# Reshaping a nanobody against a Pseudomonas colicin immunity domain protein

Target protein: MNSPCVEYRDLMWKYLSGELSVLAFQMSYIDKFKGERRALDEDVFLLLDELFGDADAYTEDEGLLMEDSEFYLDEQRFKEKVKYVFDKLRLKTG

Starting nanobody: QVQLVESGGGSVQAGGSLRLSCAASGNTSSIDSMGWFRQAPGKEREGVAALFTSDGDTYYADSVKGRFTVSLDNAKNTVYLQMNSLKPEDTALYYCAAEEATVGGGVLAPGEIDYWGQGTQVTVSA

Here is the predicted structure of the unmutated complex.
């Protein structure tokens, strides 16, 4: 059994390495975090919760991106958030 | 400053096994992660397996999970890819990849990779 951090990093790497599309990753990440019931370390939870908000803010709808660019994320910005969380989770014990 | 040399590719029948090697030389002390990517004709390069040296964690593409194993021999600065139960769909040019650690560490994603090998061909016939 892998630790929570390893499980989430596995999903992130599939996206970052090119296996998953951004939309497939978005859907899978949101579903995984919504279903998360384990007692996570606080710093791990906060990182995953922030990325959950980022995933929820990702949109391909150009109208929404133009309407509120400080809230909605395009793929380039969303990918940078994923890279950041991926890296930060390797510094956590779980 | 770091050179990666792959070996072990070849032709094999479906169901067979191959073991790829990637020897790293040069200033390898800064390498944070190593892994394998592959590229089939007409397709983009995709991740196969990653190994992160600081924590020993490994990650795999779903298409190879349970069949491929990545490992590292620190004494030889060599990463391996053991490929079992090979399928025709595994036919590709396989590349070794390495990323140096910066502030927080690597992610071993195509645009972040610092060093690539020249590739070794794996061909799996039906």
């Amino acid at each position: 059994m892998n630790s929570p951090c390893v499980e989430y990093r596995d999903l992130m790497w599939k996206y970052l390495s090119g296996e998953l599309s951004v939309l497939a990753f978005q859907m899978s990440y949101i579903d995984k975090f919504k279903g998360e019931r384990r007692a996570l370390d606080e710093d791990v939870f906060l990182l995953l919760d922030e990325l959950f908000g980022d995933a929820d803010a990702y949109t391909e709808d150009e109208g929404l991106l133009m309407e509120d660019s400080e809230f909605y994320l395009d793929e380039q910005r969303f990918k940078e958030k994923v890279k950041y969380v991926f890296d930060k989770l390797r510094l956590k014990t779980g | 400053q770091v050179q990666l040399v792959e070996s072990g590719g070849g032709s094999v029948q479906a169901g067979g096994s191959l073991r790829l090697s990637c020897a790293a030389s040069g200033n390898t002390s800064s390498i944070d992660s190593m892994g394998w990517f592959r590229q089939a004709p007409g397709k983009e390069r995709e991740g196969v397996a990653a190994l992160f040296t600081s924590d020993g964690d490994t990650y795999y593409a779903d298409s190879v999970k349970g069949r491929f194993t990545v490992s590292l021999d620190n004494a030889k600065n060599t990463v391996y890819l053991q490929m079992n139960s090979l399928k025709p769909e595994d036919t590709a040019l396989y590349y070794c990849a390495a990323e140096e650690a910066t502030v927080g560490g690597g992610v071993l994603a195509p645009g972040e990779i610092d060093y690539w090998g020249q590739g070794t061909q794996v061909t799996v016939s039906a």

The site is largely helical. The binder's CDR2 loop meets target Arg9, Trp13, Phe86 and Arg90, while CDR3 reaches from Trp13, Leu16 and Ser17 to Lys83 and Asp87. Numbering runs sequentially along each chain, without an antibody scheme.

Every structure and binding outcome here is computed, not measured. Each step makes replacements in the working design, the best binder so far.

## D55L/Y59W/L108I

Binder Asp55 forms a salt bridge with target Arg9. Tyr59 hydrogen-bonds to that arginine and rests against Asp10 and Trp13, and Leu108 has a backbone hydrogen bond with Trp13. Which way do these replacements push predicted binding?

Downward, with no reliable pose. Losing two polar partners of Arg9 may be responsible. The starting design stays.

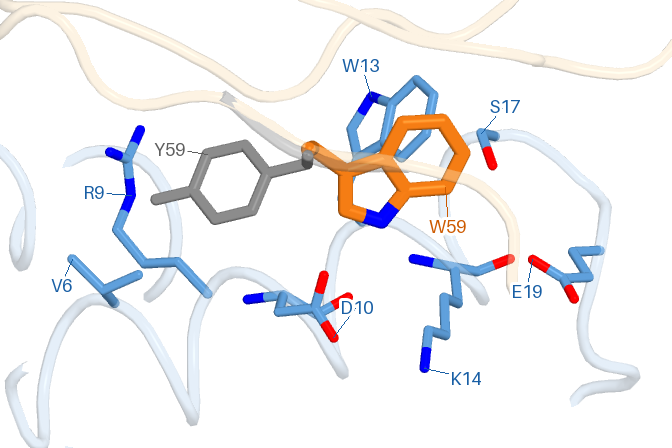
Y59W overlaid on the earlier pose near Arg9 and Trp13, with the old side chain gray, the new orange and target residues blue. Here and below, any dashes link polar atoms that lie close in one sampled model; only those that persist from model to model count as bonds in the text.

## Y59D/E112M

Binder Tyr59 lies against target Arg9, Asp10 and Trp13, while Glu112 pairs with Lys83. Would you expect binding to improve, suffer or hold?

It likely suffers, and no placement is convincing. Giving up a ring and a salt bridge together may cost too much here, so neither replacement stays.

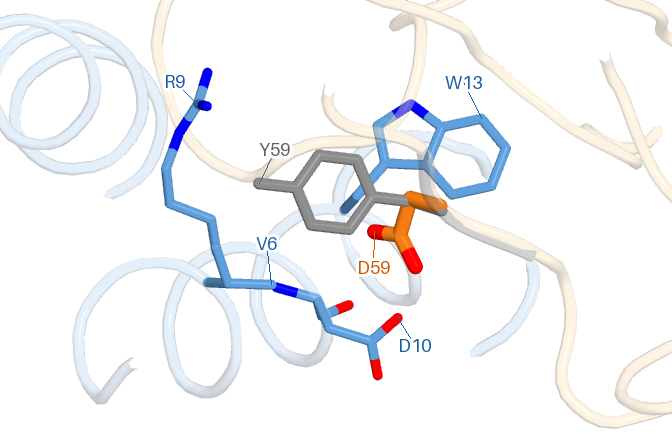
Y59D overlaid near target Arg9, Asp10 and Trp13.

## D32G/G105K

In CDR1, Asp32 pairs with target Arg90, and CDR3's Gly105 has a backbone hydrogen bond with Asp87. True or false: this pair strengthens binding?

False; predicted binding weakens and the pose is uncertain. Removing an acid and adding a base near Arg90 is plausibly unfavourable. Both are dropped.

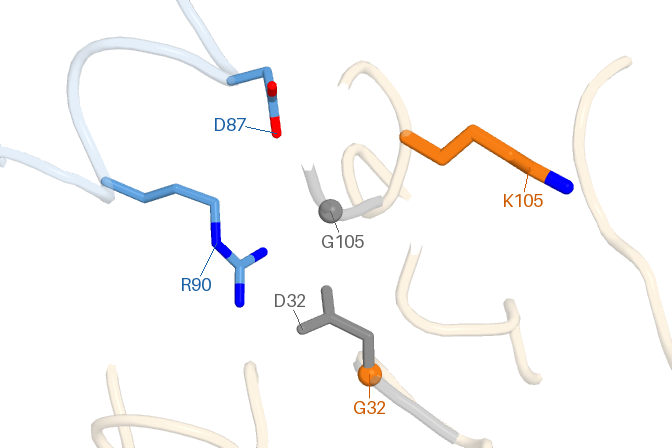
D32G/G105K overlaid near target Asp87 and Arg90.

## G104S/P110I/E112M

Binder Gly104 grazes target Asp87 and Arg90, Pro110 rests on Ser17, and Glu112 pairs with Lys83. How does the favourability of binding change?

It is predicted to rise, and this becomes the working design. The pose shifts. Ser104 makes a backbone hydrogen bond with target Tyr84, and Met112 lies along Gln76, Lys79, Glu80 and Lys83. Ile110 keeps Ser17 and adds backbone hydrogen bonds with Leu16 and Lys79, perhaps helped by the amide hydrogen that proline lacks. Target Arg90 trades binder Asp32 and Ser54 for Asp55 and Asp57, the latter leaving Arg9. The three replacements share the credit.

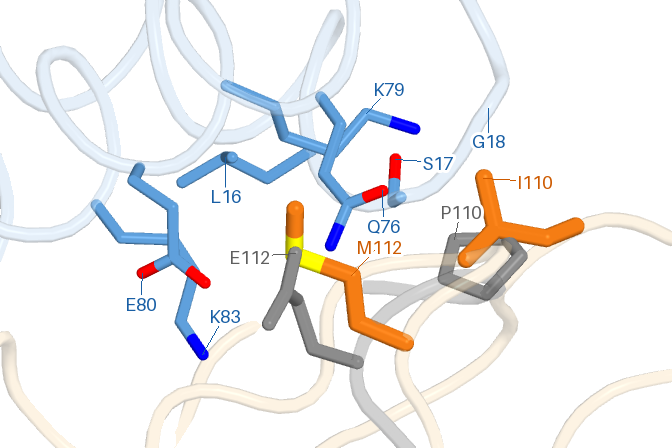
P110I/E112M near target Leu16, Lys79 and Lys83, with the old binder overlaid on the new pose.

## F52W/V103F/S104V

Binder Phe52 sits against target Phe86 and Arg90. Val103 just reaches Tyr84, with which Ser104 shares a backbone hydrogen bond. Is this variant a stronger binder?

No, it is predicted to be far weaker and is set aside. No credible pose emerges, possibly because three larger side chains crowd the interface.

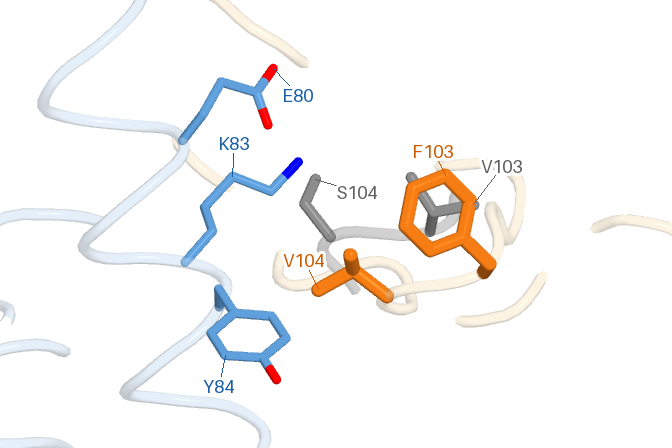
V103F/S104V overlaid near target Glu80, Lys83 and Tyr84.

## E99W/V103P

Binder Glu99 forms a salt bridge with target Lys83, and Val103 brushes Tyr84. Does this pair make the binder stickier?

No, it is modelled as much less sticky, with no dependable placement. Tryptophan cannot supply the charge, and proline may distort CDR3. Neither is kept.

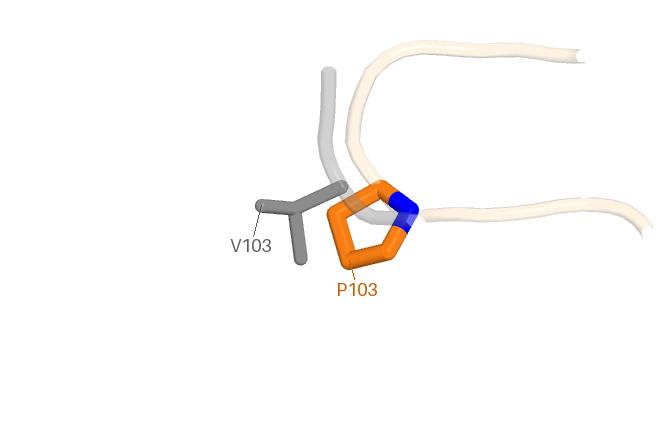
V103P, with no target residue close enough to draw.

## S104M/V107E

Binder Ser104 bonds to the backbone of target Tyr84, while Val107 nestles against Trp13, Lys83 and Phe86. In which direction does binding move?

Sharply downward in the prediction, which leaves the pose unresolved. A charge beside those aromatic rings may be costly. The working design stands.

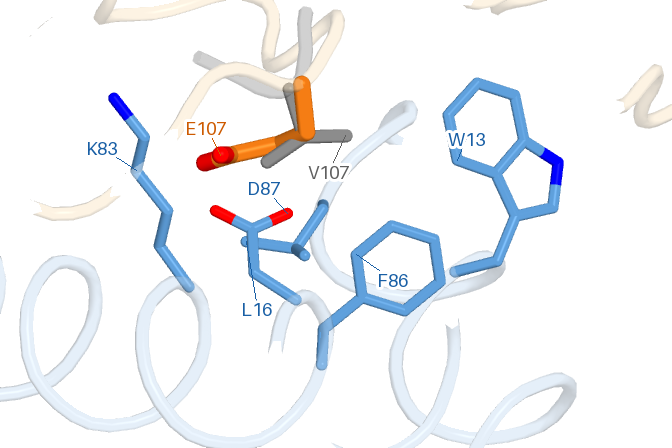
V107E near target Trp13, Leu16 and Phe86.

## F52Y/T102S

Binder Phe52 covers target Phe86 and Arg90, and Thr102 has no lasting contact. Will these replacements improve, impair or maintain binding?

They likely improve it, and both join the working design. Tyr52 keeps the same partners and Ser102 only skims target Lys83, so the contacts do not explain the gain.

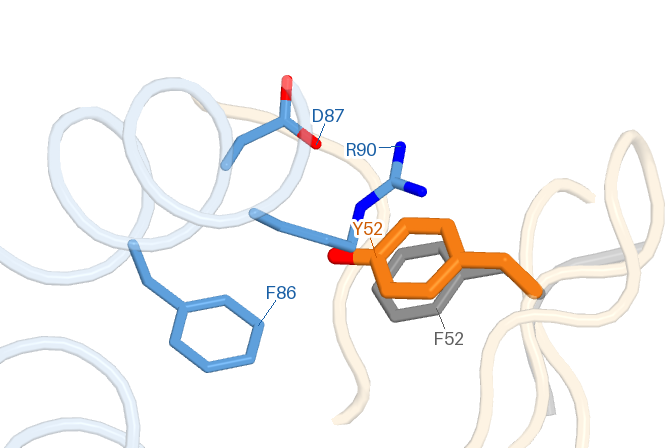
F52Y near target Phe86, Asp87 and Arg90.

## S102D/V107K

Binder Ser102 skims target Lys83, while Val107 touches Trp13, Leu16, Lys83 and Phe86. Is it true that this pair strengthens binding?

No; predicted binding falls steeply, without a trustworthy pose, and both are discarded. Either charge at 107 has now accompanied a large loss, suggesting a preference for nonpolar side chains.

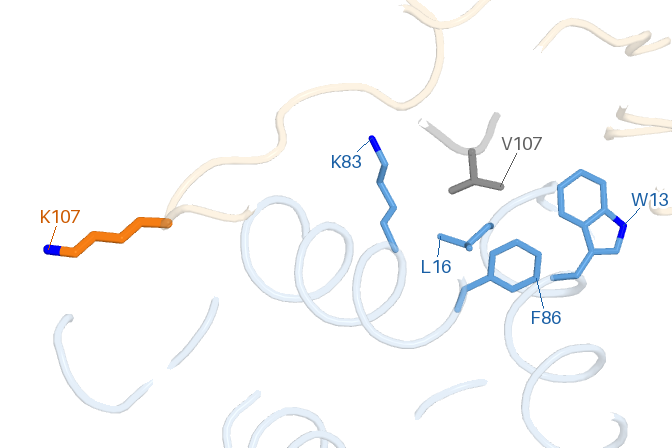
V107K overlaid near target Trp13, Leu16 and Phe86.

## D55Q/A109V

Binder Asp55 pairs with target Arg90, and Ala109 fits against Leu16 and Lys83. What happens to the favourability of binding?

It is computed to drop greatly, and the placement is doubtful. Glutamine gives up the charge, while valine may be too bulky. Neither carries forward.

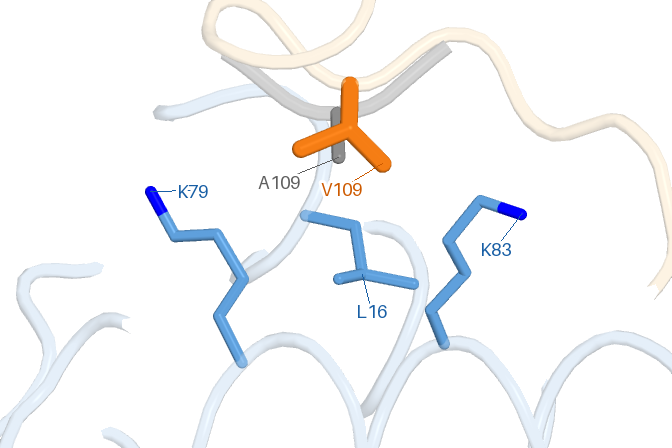
A109V near target Leu16, Lys79 and Lys83.

## Y52W/A109Y

Binder Tyr52 rests on target Phe86 and Arg90, and Ala109 on Leu16 and Lys83. Does this variant bind more strongly?

No, it is expected to bind far more weakly and is dropped. The pose is again unsettled. Tryptophan at 52 and enlargement at 109 have each appeared in two poor variants, hinting at limited room.

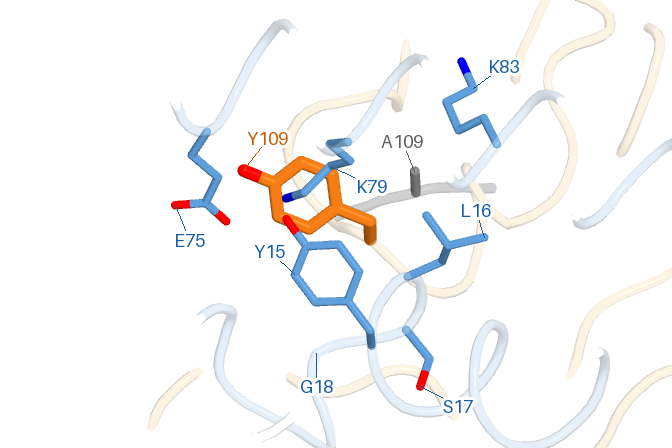
A109Y overlaid near target Leu16, Lys79 and Lys83.

## Y59H/L108V

Binder Tyr59 now spans target Arg9, Trp13, Phe86 and Arg90, while Leu108 lightly touches Trp13 and Leu16. Is the result stickier?

No, it is predicted to be much less sticky, with no clear pose. Histidine may offer neither tyrosine's broad packing nor a negative charge for the arginines. The working design is unchanged.

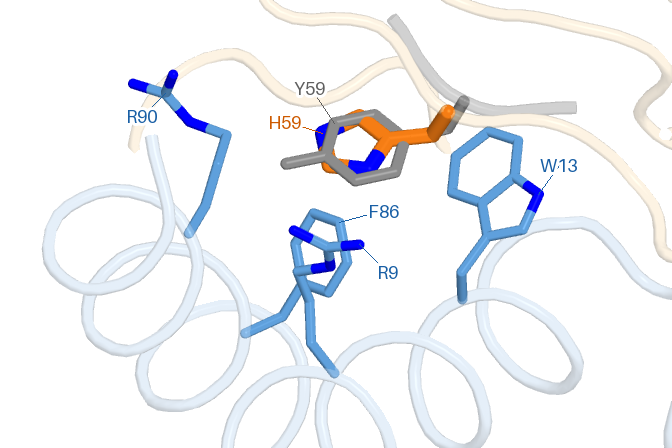
Y59H near target Arg9, Trp13, Phe86 and Arg90.

## I110V/M112E

Binder Ile110 touches target Ser17 and has backbone hydrogen bonds with Leu16 and Lys79. Met112 lies along Gln76, Lys79 and Glu80. Where does this pair send binding?

Downward in the model, so it is not kept. Val110 retains those contacts and adds target Gly18. Glu112 regains the Lys83 salt bridge but loses Gln76 and Glu80, suggesting that broad packing may be worth more than this charge pair.

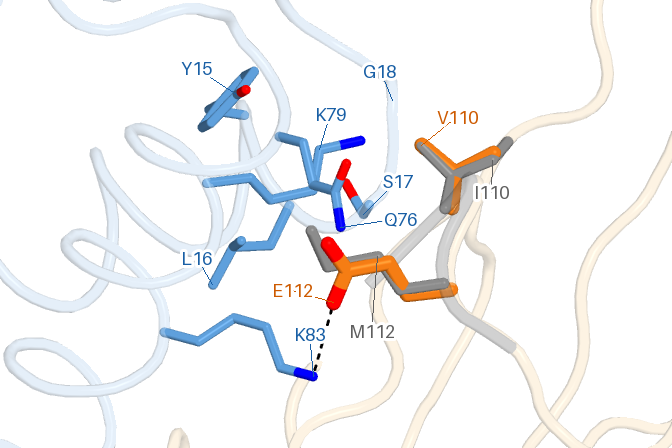
I110V/M112E near target Leu16, Lys79 and Lys83.

## Y52Q/L108I

Binder Tyr52 contacts target Phe86 and Arg90, and Leu108 grazes Trp13 and Leu16. Should binding improve, worsen or hold?

It likely worsens, and both replacements are dropped. Gln52 keeps Arg90 but loses Phe86, perhaps for want of a ring. Ile108 settles onto Trp13, while binder Val107 exchanges Trp13 and Lys83 for Asp87, and Asp57 packs less against Arg90.

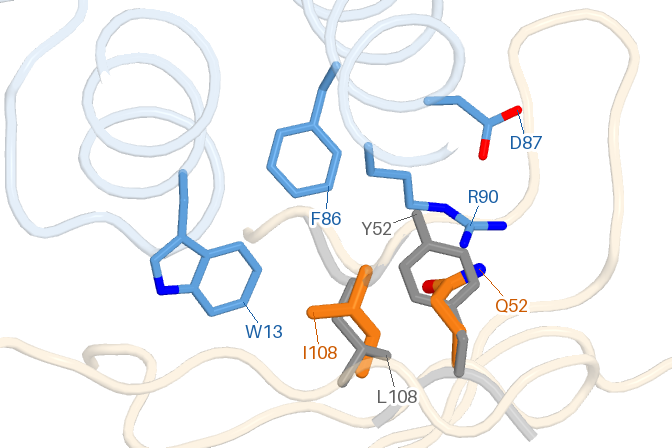
Y52Q/L108I near target Trp13, Phe86 and Arg90.

## S104G/L108P/I110P

Binder Ser104 meets target Glu80 and the Tyr84 backbone, Leu108 brushes Trp13 and Leu16, and Ile110 engages Leu16, Ser17 and Lys79. True or false: binding strengthens?

False; it is predicted to weaken greatly, with no firm pose. Two prolines remove backbone hydrogen-bond donors and may bend the loop. All three are discarded.

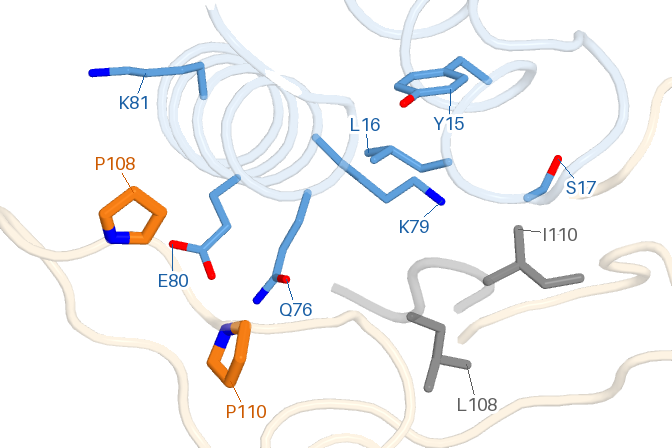
L108P/I110P overlaid near target Leu16, Ser17 and Lys79.

## Y52D/S104Y/I110T

Binder Tyr52 lies on target Phe86 and Arg90, Ser104 meets Glu80 and Tyr84, and Ile110 holds Leu16, Ser17 and Lys79. How is the favourability of binding affected?

It falls far in the prediction, and no convincing complex forms. Less nonpolar surface at 52 and 110, or bulk at 104, could be responsible. None is retained.

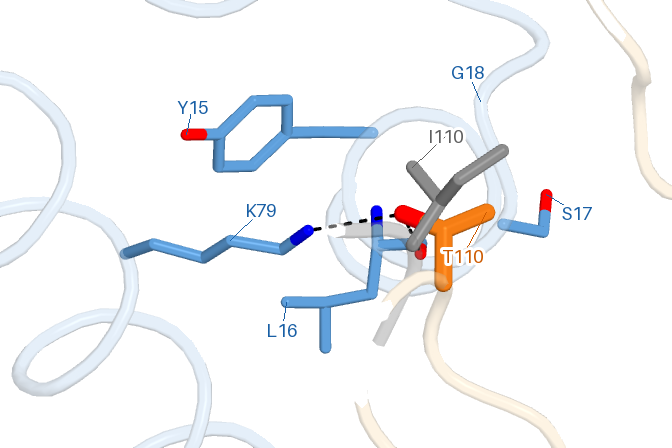
I110T near target Leu16, Ser17 and Lys79.

## A50V/Y59D

Binder Ala50 touches target Trp13, and Tyr59 spans Arg9, Trp13, Phe86 and Arg90. Is this a stronger binder?

Yes, it is predicted to be stronger and becomes the working design. Val50 and Asp59 both touch Trp13, and Asp59 forms a salt bridge with Arg9 despite the like charge of nearby target Asp10. Arg9 also gains a salt bridge from binder Asp57 and a backbone hydrogen bond from Thr58. Binder Ser104 loses its Tyr84 bond, and Val107 swaps Trp13 for Asp87.

Y59D fared poorly alongside E112M in the starting design, so its value seems to depend on context, perhaps the shifted pose or Val50.

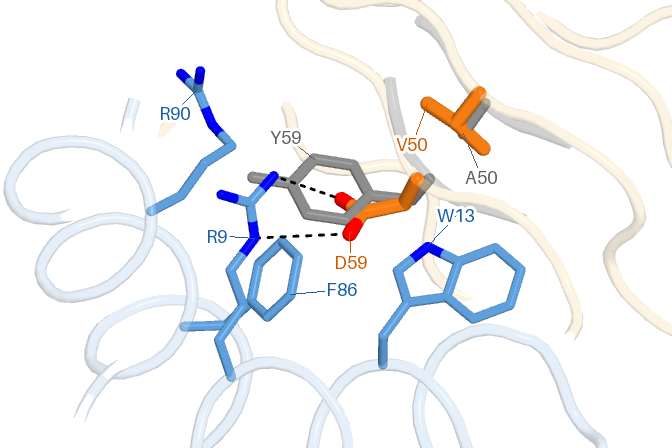
A50V/Y59D near target Arg9, Trp13, Phe86 and Arg90.

## G105L/I110V

Binder Gly105 just reaches target Asp87. Ile110 rests on Ser17 and Gly18, with backbone hydrogen bonds to Leu16 and Lys79. Do these replacements add stickiness?

No, the variant is modelled as far less sticky and is set aside. Leu105 finds no steady partner, Val110 loses Gly18 and the Lys79 bond, and binder Ala109 leaves Lys83. The loop may need glycine's flexibility or isoleucine's reach.

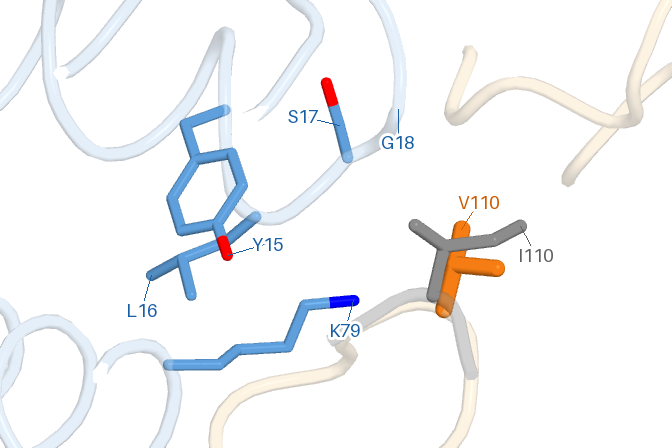
I110V near target Leu16, Gly18 and Lys79.

## S104N/V107R

Binder Ser104 hydrogen-bonds to target Glu80 and touches Lys83, while Val107 sits against Phe86 and Asp87. Which way does binding go?

Steeply downward in the prediction, with no reliable placement. Even with Asp87 nearby, a charge at 107 again seems unwelcome, though Asn104 may contribute. Neither is kept.

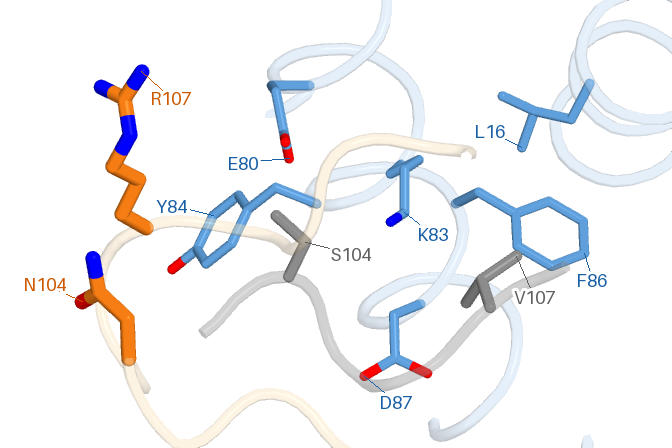
S104N/V107R overlaid near target Glu80, Phe86 and Asp87.

## The final design

The best design carries A50V/F52Y/Y59D/T102S/G104S/P110I/E112M. It is predicted to bind far better than the start, with a moderately confident interface.

Final nanobody: QVQLVESGGGSVQAGGSLRLSCAASGNTSSIDSMGWFRQAPGKEREGVAVLYTSDGDTDYADSVKGRFTVSLDNAKNTVYLQMNSLKPEDTALYYCAAEEASVSGGVLAIGMIDYWGQGTQVTVSA

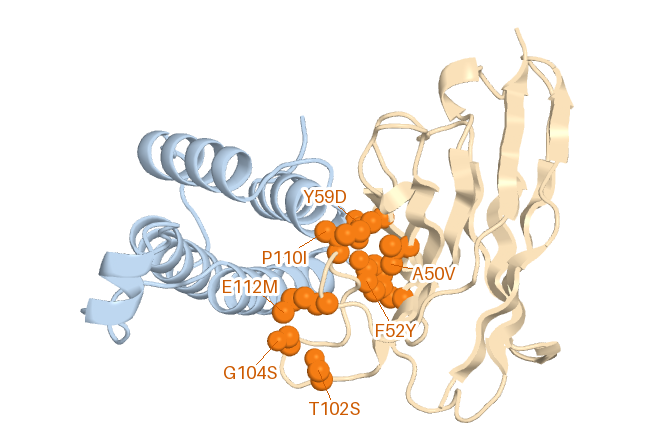
The final complex, target pale blue and binder pale orange, with changed side chains as orange spheres.

## What the target wants

The predictions favor acids facing the target's basic residues: binder Asp55, Asp57 and Asp59 around Arg9 and Arg90, Asp62 at Lys14, and Glu99 at Lys83. They also favor nonpolar packing, with Val50 on target Trp13, and Tyr52 and Val107 on Phe86. In CDR3, they favor small residues at 104, 105 and 109, Ile110 with its backbone bonds to Leu16 and Lys79, and Met112 along Lys79 and Glu80.

They disfavor charges at 107, tryptophan or loss of the ring at 52, bulk at the small positions, and new prolines in CDR3. Every replacement was tested alongside others, so these preferences remain inferences.